Mutating a nanobody against a DUF493 domain protein

The target, a DUF493 domain-containing protein from Gammaproteobacteria: MHLNEELWEFPCEFPLKVMGPSEAPLQTIFGAIINKYLPEFDPSTLGIKKSRTGKHQSVTATLWVTDKKQVLGLYEDLAAHQENSSDISLVL

The starting binder, a nanobody: QVQLVESGGGLVQAGGSLRLACIASGRTDILEVMAWFRQAPGKEREFVAAIVLEVGAAYYGESVKGRFTISRDNAKNTVYLQMNRLKPEDTAVYFCAAQRNLLPALAFPENYDFWGQGTQVTVSS

The two are predicted to dock like this:
Amino acid sequence: MHLNEELWEFPCEFPLKVMGPSEAPLQTIFGAIINKYLPEFDPSTLGIKKSRTGKHQSVTATLWVTDKKQVLGLYEDLAAHQENSSDISLVL
Amino acid sequence: QVQLVESGGGLVQAGGSLRLACIASGRTDILEVMAWFRQAPGKEREFVAAIVLEVGAAYYGESVKGRFTISRDNAKNTVYLQMNRLKPEDTAVYFCAAQRNLLPALAFPENYDFWGQGTQVTVSS
């Protein structure tokens, strides 16, 4: 068994931002993905910002993660959405 | 003690394709994410693509989405960047980077622990 020499300490804060077109239901999509792994997360707390032109939006979550599997699952599902739709254009 | 070596750069005409490879050596067991960044003269480094090695989740910068594909071969400790429909604006030095921790903000170069020397990609019009 090998170990990562720099231990990831859980629980921790995990900030995550997604971007997409302003007309996309980004808060709903992001909130649903988060709730799959963090069922008690309240999607109404998501921070939404619009670009200067109003063409794009970003949705930011500061998540409280307790397990690496939560982080891996979030990244996997967000990548699948970016691959399969135009609703998520960037994950940060 | 991780070293990253890029290969596959070169000169190509607009509309063409190139495939970059990044081979990791040393303590590769500690790596969580591998990524490509690029830097054109006079510009800041730009995020190109990242892959979460354990699950294969891939992420792209907006300017390359749909044209570039990042992939991994964990058995070879190698990550690839397939670059299709190249444009003169893609001309840059392409850097491989790797992250030990699964940190947030995969597009931010300051979150990457290890860097390659870079490979030049030049796209002529």

Residues are numbered sequentially along each chain, not by an antibody scheme. The target site includes a helical face bearing Lys68, Val71, Leu72, Tyr75, Glu76, Ala79 and Gln82, strand residues such as Phe14 and Ser89 to Leu92, and Trp8 in a loop. All structures are computed, and binding effects are judged from those models rather than measured. Each mutant is built on and compared with the template, the best binder so far.

The first mutation is p.Val55Leu, in CDR2, where valine rests against target Glu76. Its predicted classification is strongly affinity-reducing. No reliable binding pose emerges. Leucine is just as hydrophobic but reaches farther, so the position may have little room for extra length.

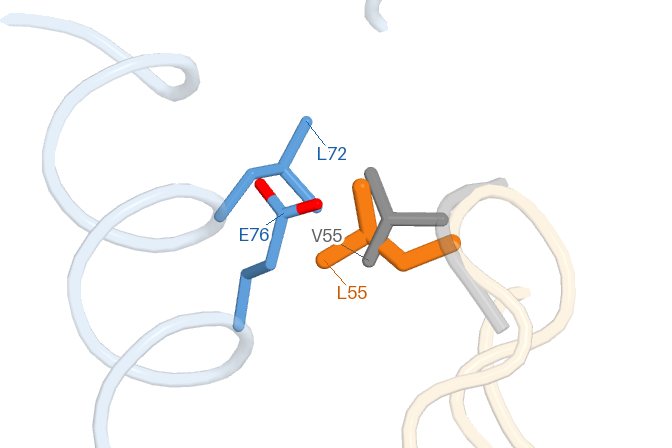
p.Val55Leu beside target Leu72 and Glu76, with the old side chain gray, the new one orange and target residues blue. These views use one predicted model apiece and draw its polar contacts as dashes; the text goes by what most predictions agree on, which may be fewer bonds.

Next, p.Arg100Asn and p.Leu106Asp alter CDR3, where Arg100 contacts target Glu6 and Leu106 lies against target Tyr75. Benchmarked against the template, this mutant ranks far lower for predicted binding. The model cannot place it with confidence. Trading a hydrophobic contact with a ring for a carboxylate is plausibly costly, though either mutation could be responsible.

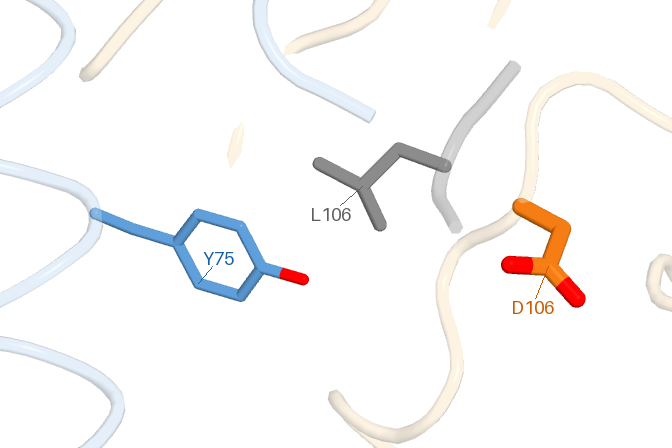
p.Leu106Asp near target Tyr75, with the mutant laid onto the template's pose.

The mutation p.Leu102Glu replaces a CDR3 leucine nestled against target Val71, Leu72 and Tyr75. Computed binding places it far below the template. Again there is no dependable pose. This largely nonpolar patch probably cannot repay the cost of stripping water from a charged group.

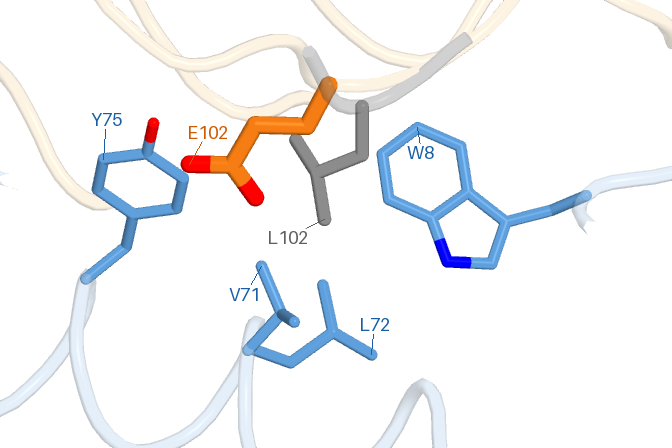
p.Leu102Glu near target Trp8, Val71, Leu72 and Tyr75, laid onto the template's pose.

In CDR2, p.Tyr59Leu removes a tyrosine that contacts target Tyr75, Ala79 and Val91 and hydrogen-bonds to the Tyr75 backbone. The prediction is a large improvement on the template. Leucine gives up that bond but keeps the same packing partners. Binder Tyr60 gains a backbone hydrogen bond to target Gln82, and binder Lys65 bonds to the backbone of target Ser85. The smaller side chain may let the adjoining framework settle closer. This mutant becomes the template.

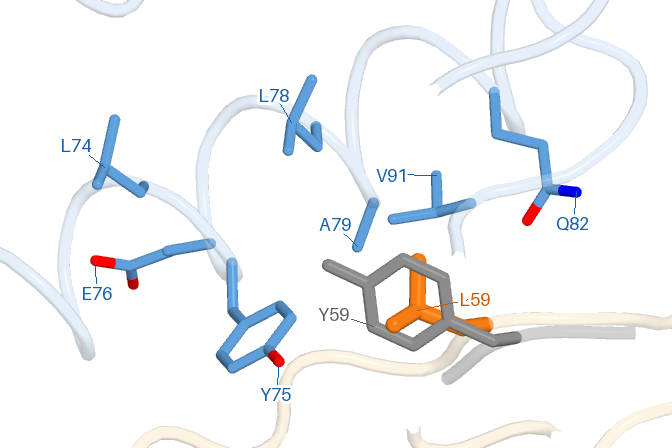
p.Tyr59Leu among target residues including Tyr75, Ala79, Gln82 and Val91.

With p.Leu102Phe, an aromatic ring replaces the leucine facing target Val71, Leu72 and Tyr75. The mutant is predicted to be strongly affinity-reducing. Phenylalanine touches those residues and target Trp8, but binder Leu103 loses its backbone hydrogen bond to target Tyr75. A rigid ring may distort the loop, suggesting that shape matters here as well as hydrophobicity.

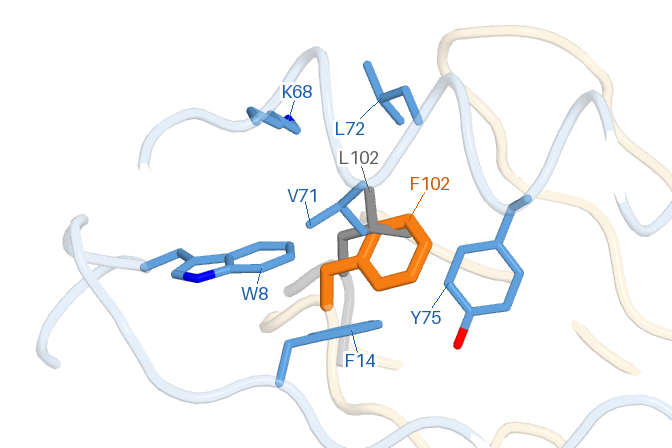
p.Leu102Phe among target residues including Trp8, Val71, Leu72 and Tyr75.

The following mutant pairs p.Glu32Gln with p.Ala105Ser. Glu32, in CDR1, forms a salt bridge with target Lys68, while Ala105, in CDR3, grazes target Tyr75 and Leu92. Against the template, the pair ranks higher for predicted binding. Gln32 holds Lys68 through a hydrogen bond, and Ser105 rests on Leu92. Since binder Glu54 already pairs with that lysine, a second negative charge may be unnecessary. Their separate contributions are unknown, and both mutations enter the template.

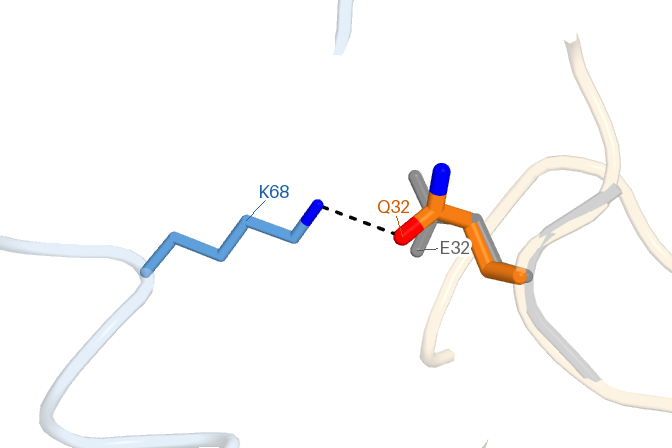
p.Glu32Gln beside target Lys68.

Now p.Gln99Arg, p.Leu102Met and p.Leu103Ile change CDR3 together. Gln99 has no lasting target contact, and Leu103 only brushes target Tyr75. In this template, Leu102 touches target Trp8, Lys68, Val71 and Leu72, and its backbone hydrogen-bonds to Tyr75. Modelled binding puts the mutant above the template. Arg99 remains unengaged, Met102 keeps all of leucine's contacts except Trp8, and Ile103 reaches target Trp8, Phe14 and Val71. Binder Phe108 gains target Leu92, while binder Pro104 leaves target Phe14 and Pro15. The loop may fit the nonpolar surface better, though no single mutation can be credited. All three are carried forward.

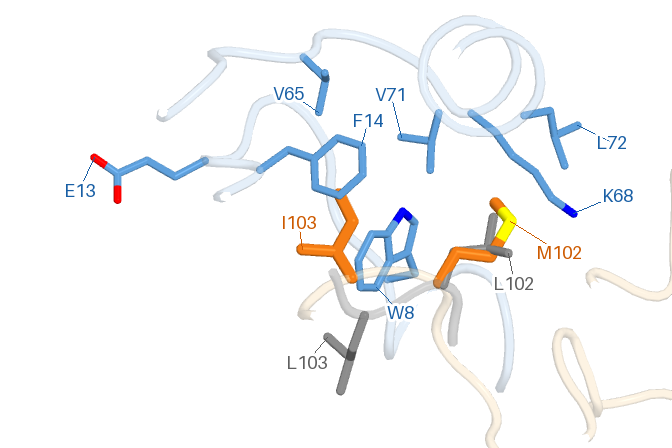
p.Leu102Met and p.Leu103Ile with target residues including Trp8, Phe14, Lys68, Val71 and Leu72.

The mutations p.Glu54Leu and p.Ser105Gly come next. Glu54, in CDR2, makes a salt bridge with target Lys68 and touches Leu72, while Ser105 lies on target Leu92. The model predicts a large regression from the template. The pose shifts, Leu54 meets target Leu3, Glu5 and Leu72, and Gly105 scarcely reaches Leu92. CDR1 gains contacts near the target's N-terminus, but binder Gln32 and Met102 lose target Lys68, and binder Glu62 loses its hydrogen bond to target Ser89. The salt bridge may help orient the nanobody, although glycine could also loosen CDR3.

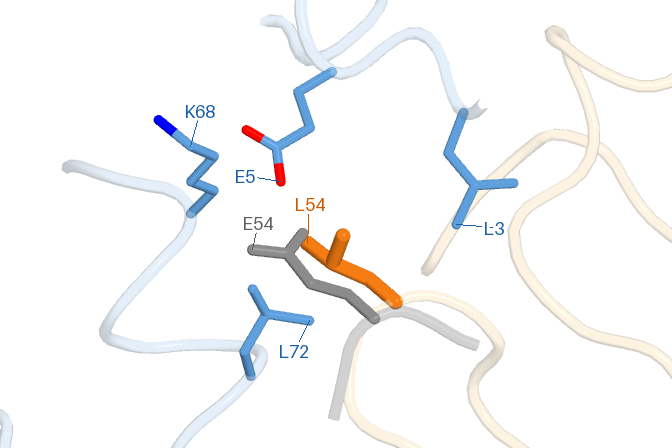
p.Glu54Leu near target Leu3, Glu5, Lys68 and Leu72.

Another mutant combines p.Leu59Asn, p.Arg100Phe and p.Ile103Asp. Leu59 sits against target Tyr75, Ala79 and Val91, Arg100 grazes target Asn4, and Ile103 contacts target Trp8, Phe14 and Val71. The computed classification is strongly affinity-reducing. No credible pose is found. Putting polar groups into two hydrophobic contacts is a likely cause, though the three effects cannot be separated.

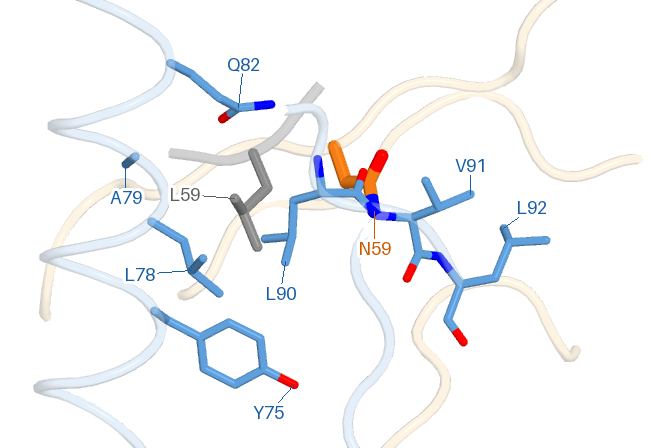
p.Leu59Asn near target residues including Tyr75, Ala79 and Val91.

In CDR1, p.Ile30Leu changes a residue with no persistent target contact. Mutant and template rank about equally for predicted binding. Leucine makes no lasting contact either, so the exchange probably leaves the interface undisturbed. The template keeps isoleucine.

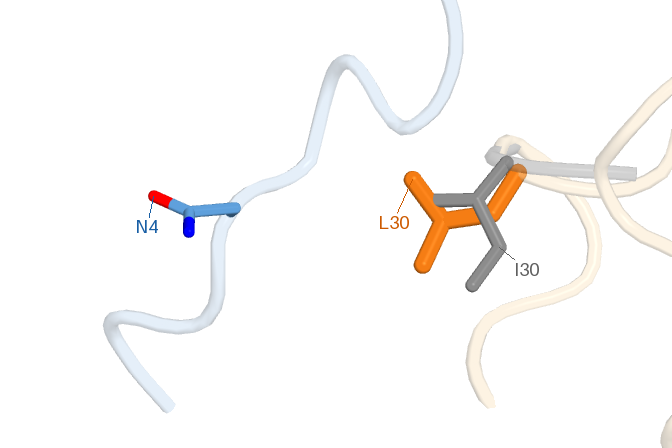
p.Ile30Leu with target Asn4.

The CDR3 mutation p.Phe108Met replaces a ring lying on target Leu92. Computed binding is roughly level with the template. Methionine fails to hold the contact, which suggests that it contributes little. The template is unchanged.

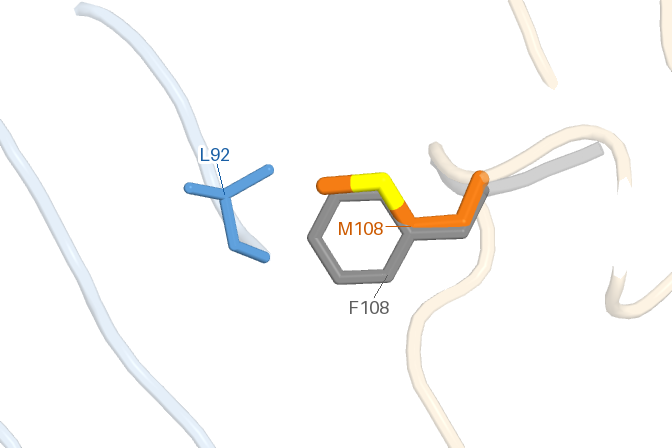
p.Phe108Met with target Leu92.

Also in CDR3, p.Asn101Leu alters a residue that just brushes target Trp8. Essentially no change in binding is predicted. Leu101 now packs against the tryptophan, but binder Ile103 loses it, so one contact may simply replace another. The mutation is not kept.

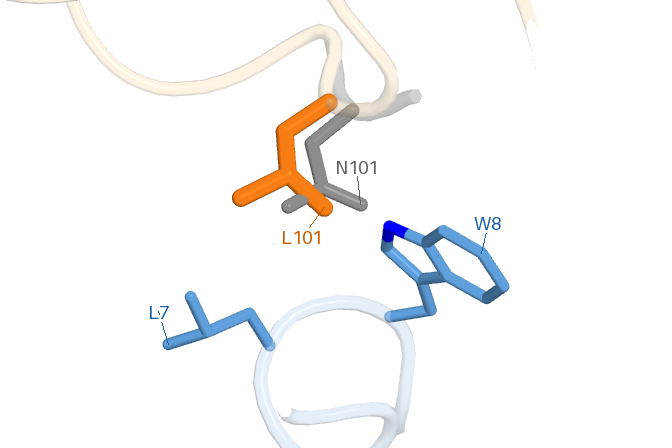
p.Asn101Leu beside target Leu7 and Trp8.

The mutation p.Val55Leu returns alongside p.Arg100Thr and p.Asn101Arg. Val55 now touches target Leu72 and Glu76, while Arg100 and Asn101 graze target Asn4 and Trp8, respectively. The mutant is predicted to be strongly affinity-reducing. Leu55 keeps both partners, Thr100 has no stable contact, and Arg101 still only skims Trp8. Binder Met102 gains packing with target Tyr75, but binder Val52 and Ala57 lose it, and binder Glu54 loses target Leu72. The longer leucine may push CDR2 off the helix, consistent with its earlier result alone, though the other mutations may contribute.

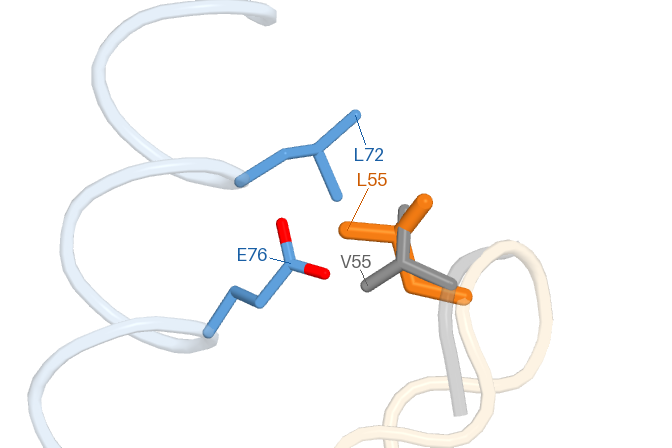
p.Val55Leu beside target Leu72 and Glu76.

The pair p.Ser105Phe and p.Ala107Val enlarges two CDR3 residues. Ser105 contacts target Leu92, and Ala107 lightly touches target Val91 and Leu92. Benchmarked against the template, predicted binding is about equal. In a shifted pose, Phe105 meets target Met1, Pro15 and Leu92, and Val107 also rests on Leu92. Binder Pro104 regains target Phe14 and Pro15. Binder Met102 gains packing with target Tyr75 but loses Lys68 and Leu72, and binder Ala57 loses Tyr75. Gains and losses appear to cancel, and the template stands.

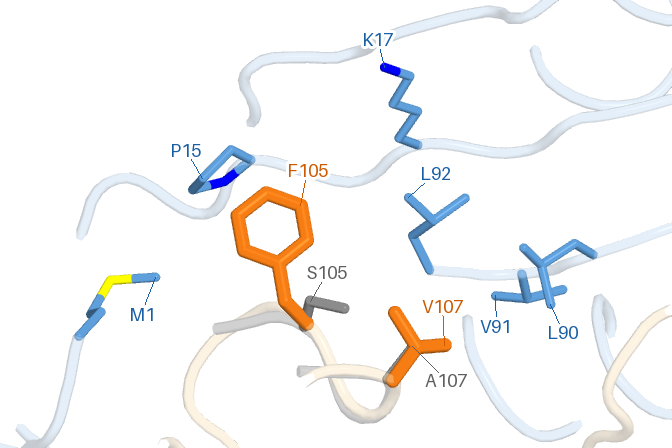
p.Ser105Phe and p.Ala107Val with target residues including Met1, Pro15, Val91 and Leu92.

Next come p.Arg27Met, p.Val52Arg and p.Leu106Pro. Arg27, in CDR1, has no regular target partner, whereas Val52 in CDR2 and Leu106 both lie against target Tyr75. Modelled binding falls far below the template. The pose is left unresolved. A long, charged arginine and a backbone-constraining proline could each disrupt packing around the tyrosine.

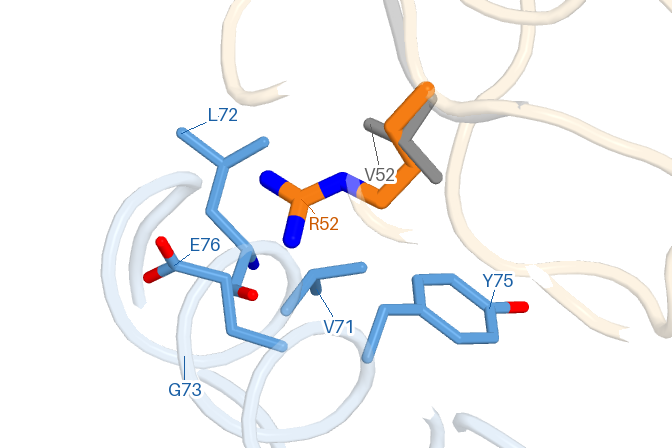
p.Val52Arg near target residues including Leu72, Tyr75 and Glu76, laid onto the template's pose.

The single mutation p.Ala107Ile enlarges the alanine that skims target Val91 and Leu92. The prediction is little change from the template. Ile107 contacts target Leu90 and Leu92, binder Pro104 regains target Phe14 and Pro15, and binder Met102 adds packing with target Tyr75. However, binder Ile103 loses target Phe14 and Val71, and binder Phe108 loses Leu92. Added bulk again seems only to redistribute contacts, and alanine stays.

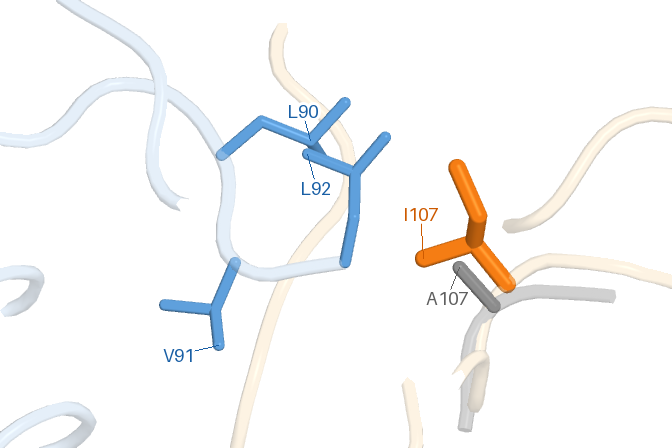
p.Ala107Ile beside target Leu90, Val91 and Leu92.

The mutations p.Asn101Tyr and p.Met102Tyr introduce adjacent rings. Asn101 grazes target Trp8, while Met102 contacts target Lys68, Val71 and Leu72 and bonds to Tyr75 through its backbone. The predicted classification is affinity-reducing. Tyr101 reaches target Glu5 and Trp8, and Tyr102 preserves methionine's contacts, but binder Gln32 loses its hydrogen bond to Lys68. As with phenylalanine, a ring at 102 may crowd its surroundings, although Tyr101 could share the blame.

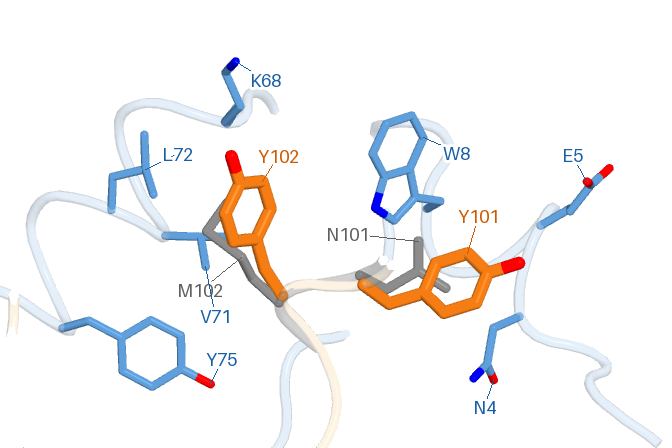
p.Asn101Tyr and p.Met102Tyr with target residues including Glu5, Trp8, Lys68, Leu72 and Tyr75.

In the next mutant, p.Arg27Leu changes the unengaged arginine and p.Val52Glu replaces the valine against target Tyr75. It ranks far lower than the template for predicted binding. No trustworthy pose results. Both charges tried at 52 accompany large losses, suggesting a need for a nonpolar residue, but Arg27 also changes in both cases.

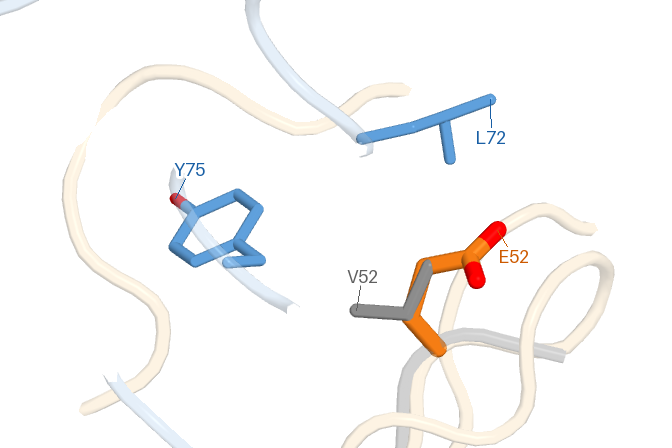
p.Val52Glu near target Leu72 and Tyr75, laid onto the template's pose.

The pair p.Arg27Glu and p.Val55Asp alters the same arginine and the valine touching target Leu72 and Glu76. Computed binding places it far below the template. The model settles on no convincing pose. Aspartate would remove a hydrophobic contact and may repel Glu76, though an indirect role for Arg27 cannot be excluded.

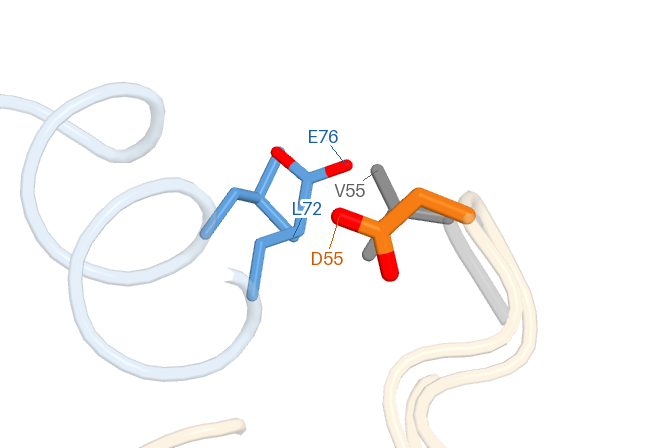
p.Val55Asp near target Leu72 and Glu76, laid onto the template's pose.

The best design carries p.Glu32Gln, p.Tyr59Leu, p.Gln99Arg, p.Leu102Met, p.Leu103Ile and p.Ala105Ser. Its interface is modelled with confidence, and its predicted binding is far better than that of the starting nanobody.

Its sequence is: QVQLVESGGGLVQAGGSLRLACIASGRTDILQVMAWFRQAPGKEREFVAAIVLEVGAALYGESVKGRFTISRDNAKNTVYLQMNRLKPEDTAVYFCAARRNMIPSLAFPENYDFWGQGTQVTVSS

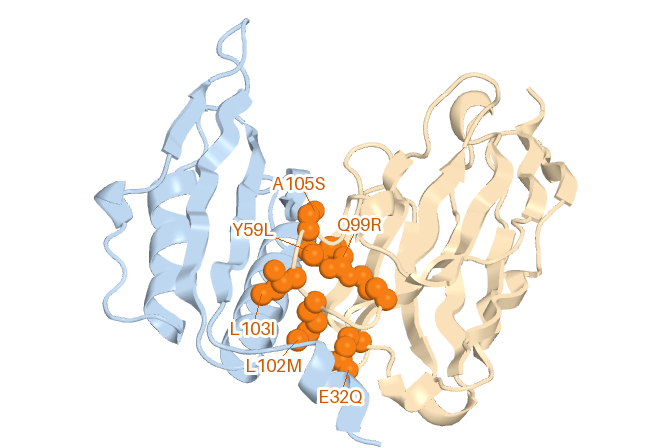
The final complex, with the target pale blue, the binder pale orange and side chains that differ from the start as orange spheres.

For this target, the predictions favor closely fitted aliphatic side chains around Tyr75 and its helix. On the binder, that means valine at 52 and 55, leucine at 106, and leucine rather than tyrosine at 59, the one gain traced to a single mutation. They favor a nonaromatic hydrophobic residue such as methionine at 102, with isoleucine at 103 reaching toward target Trp8 and Phe14. Polar contacts border this core: binder Gln32 and Glu54 hold target Lys68, while framework residues Tyr60, Glu62 and Lys65 hydrogen-bond along the stretch from target Gln82 to Ser89.

The predictions disfavor charge at binder positions 52, 55, 102, 103 and 106, although only at 102 was it tested alone. They also disfavor leucine at 55, a ring at 102 and, less certainly, losing the Glu54 salt bridge. Extra hydrophobic bulk at 101, 105 or 107 brings no predicted gain, as the contacts it adds come with losses elsewhere.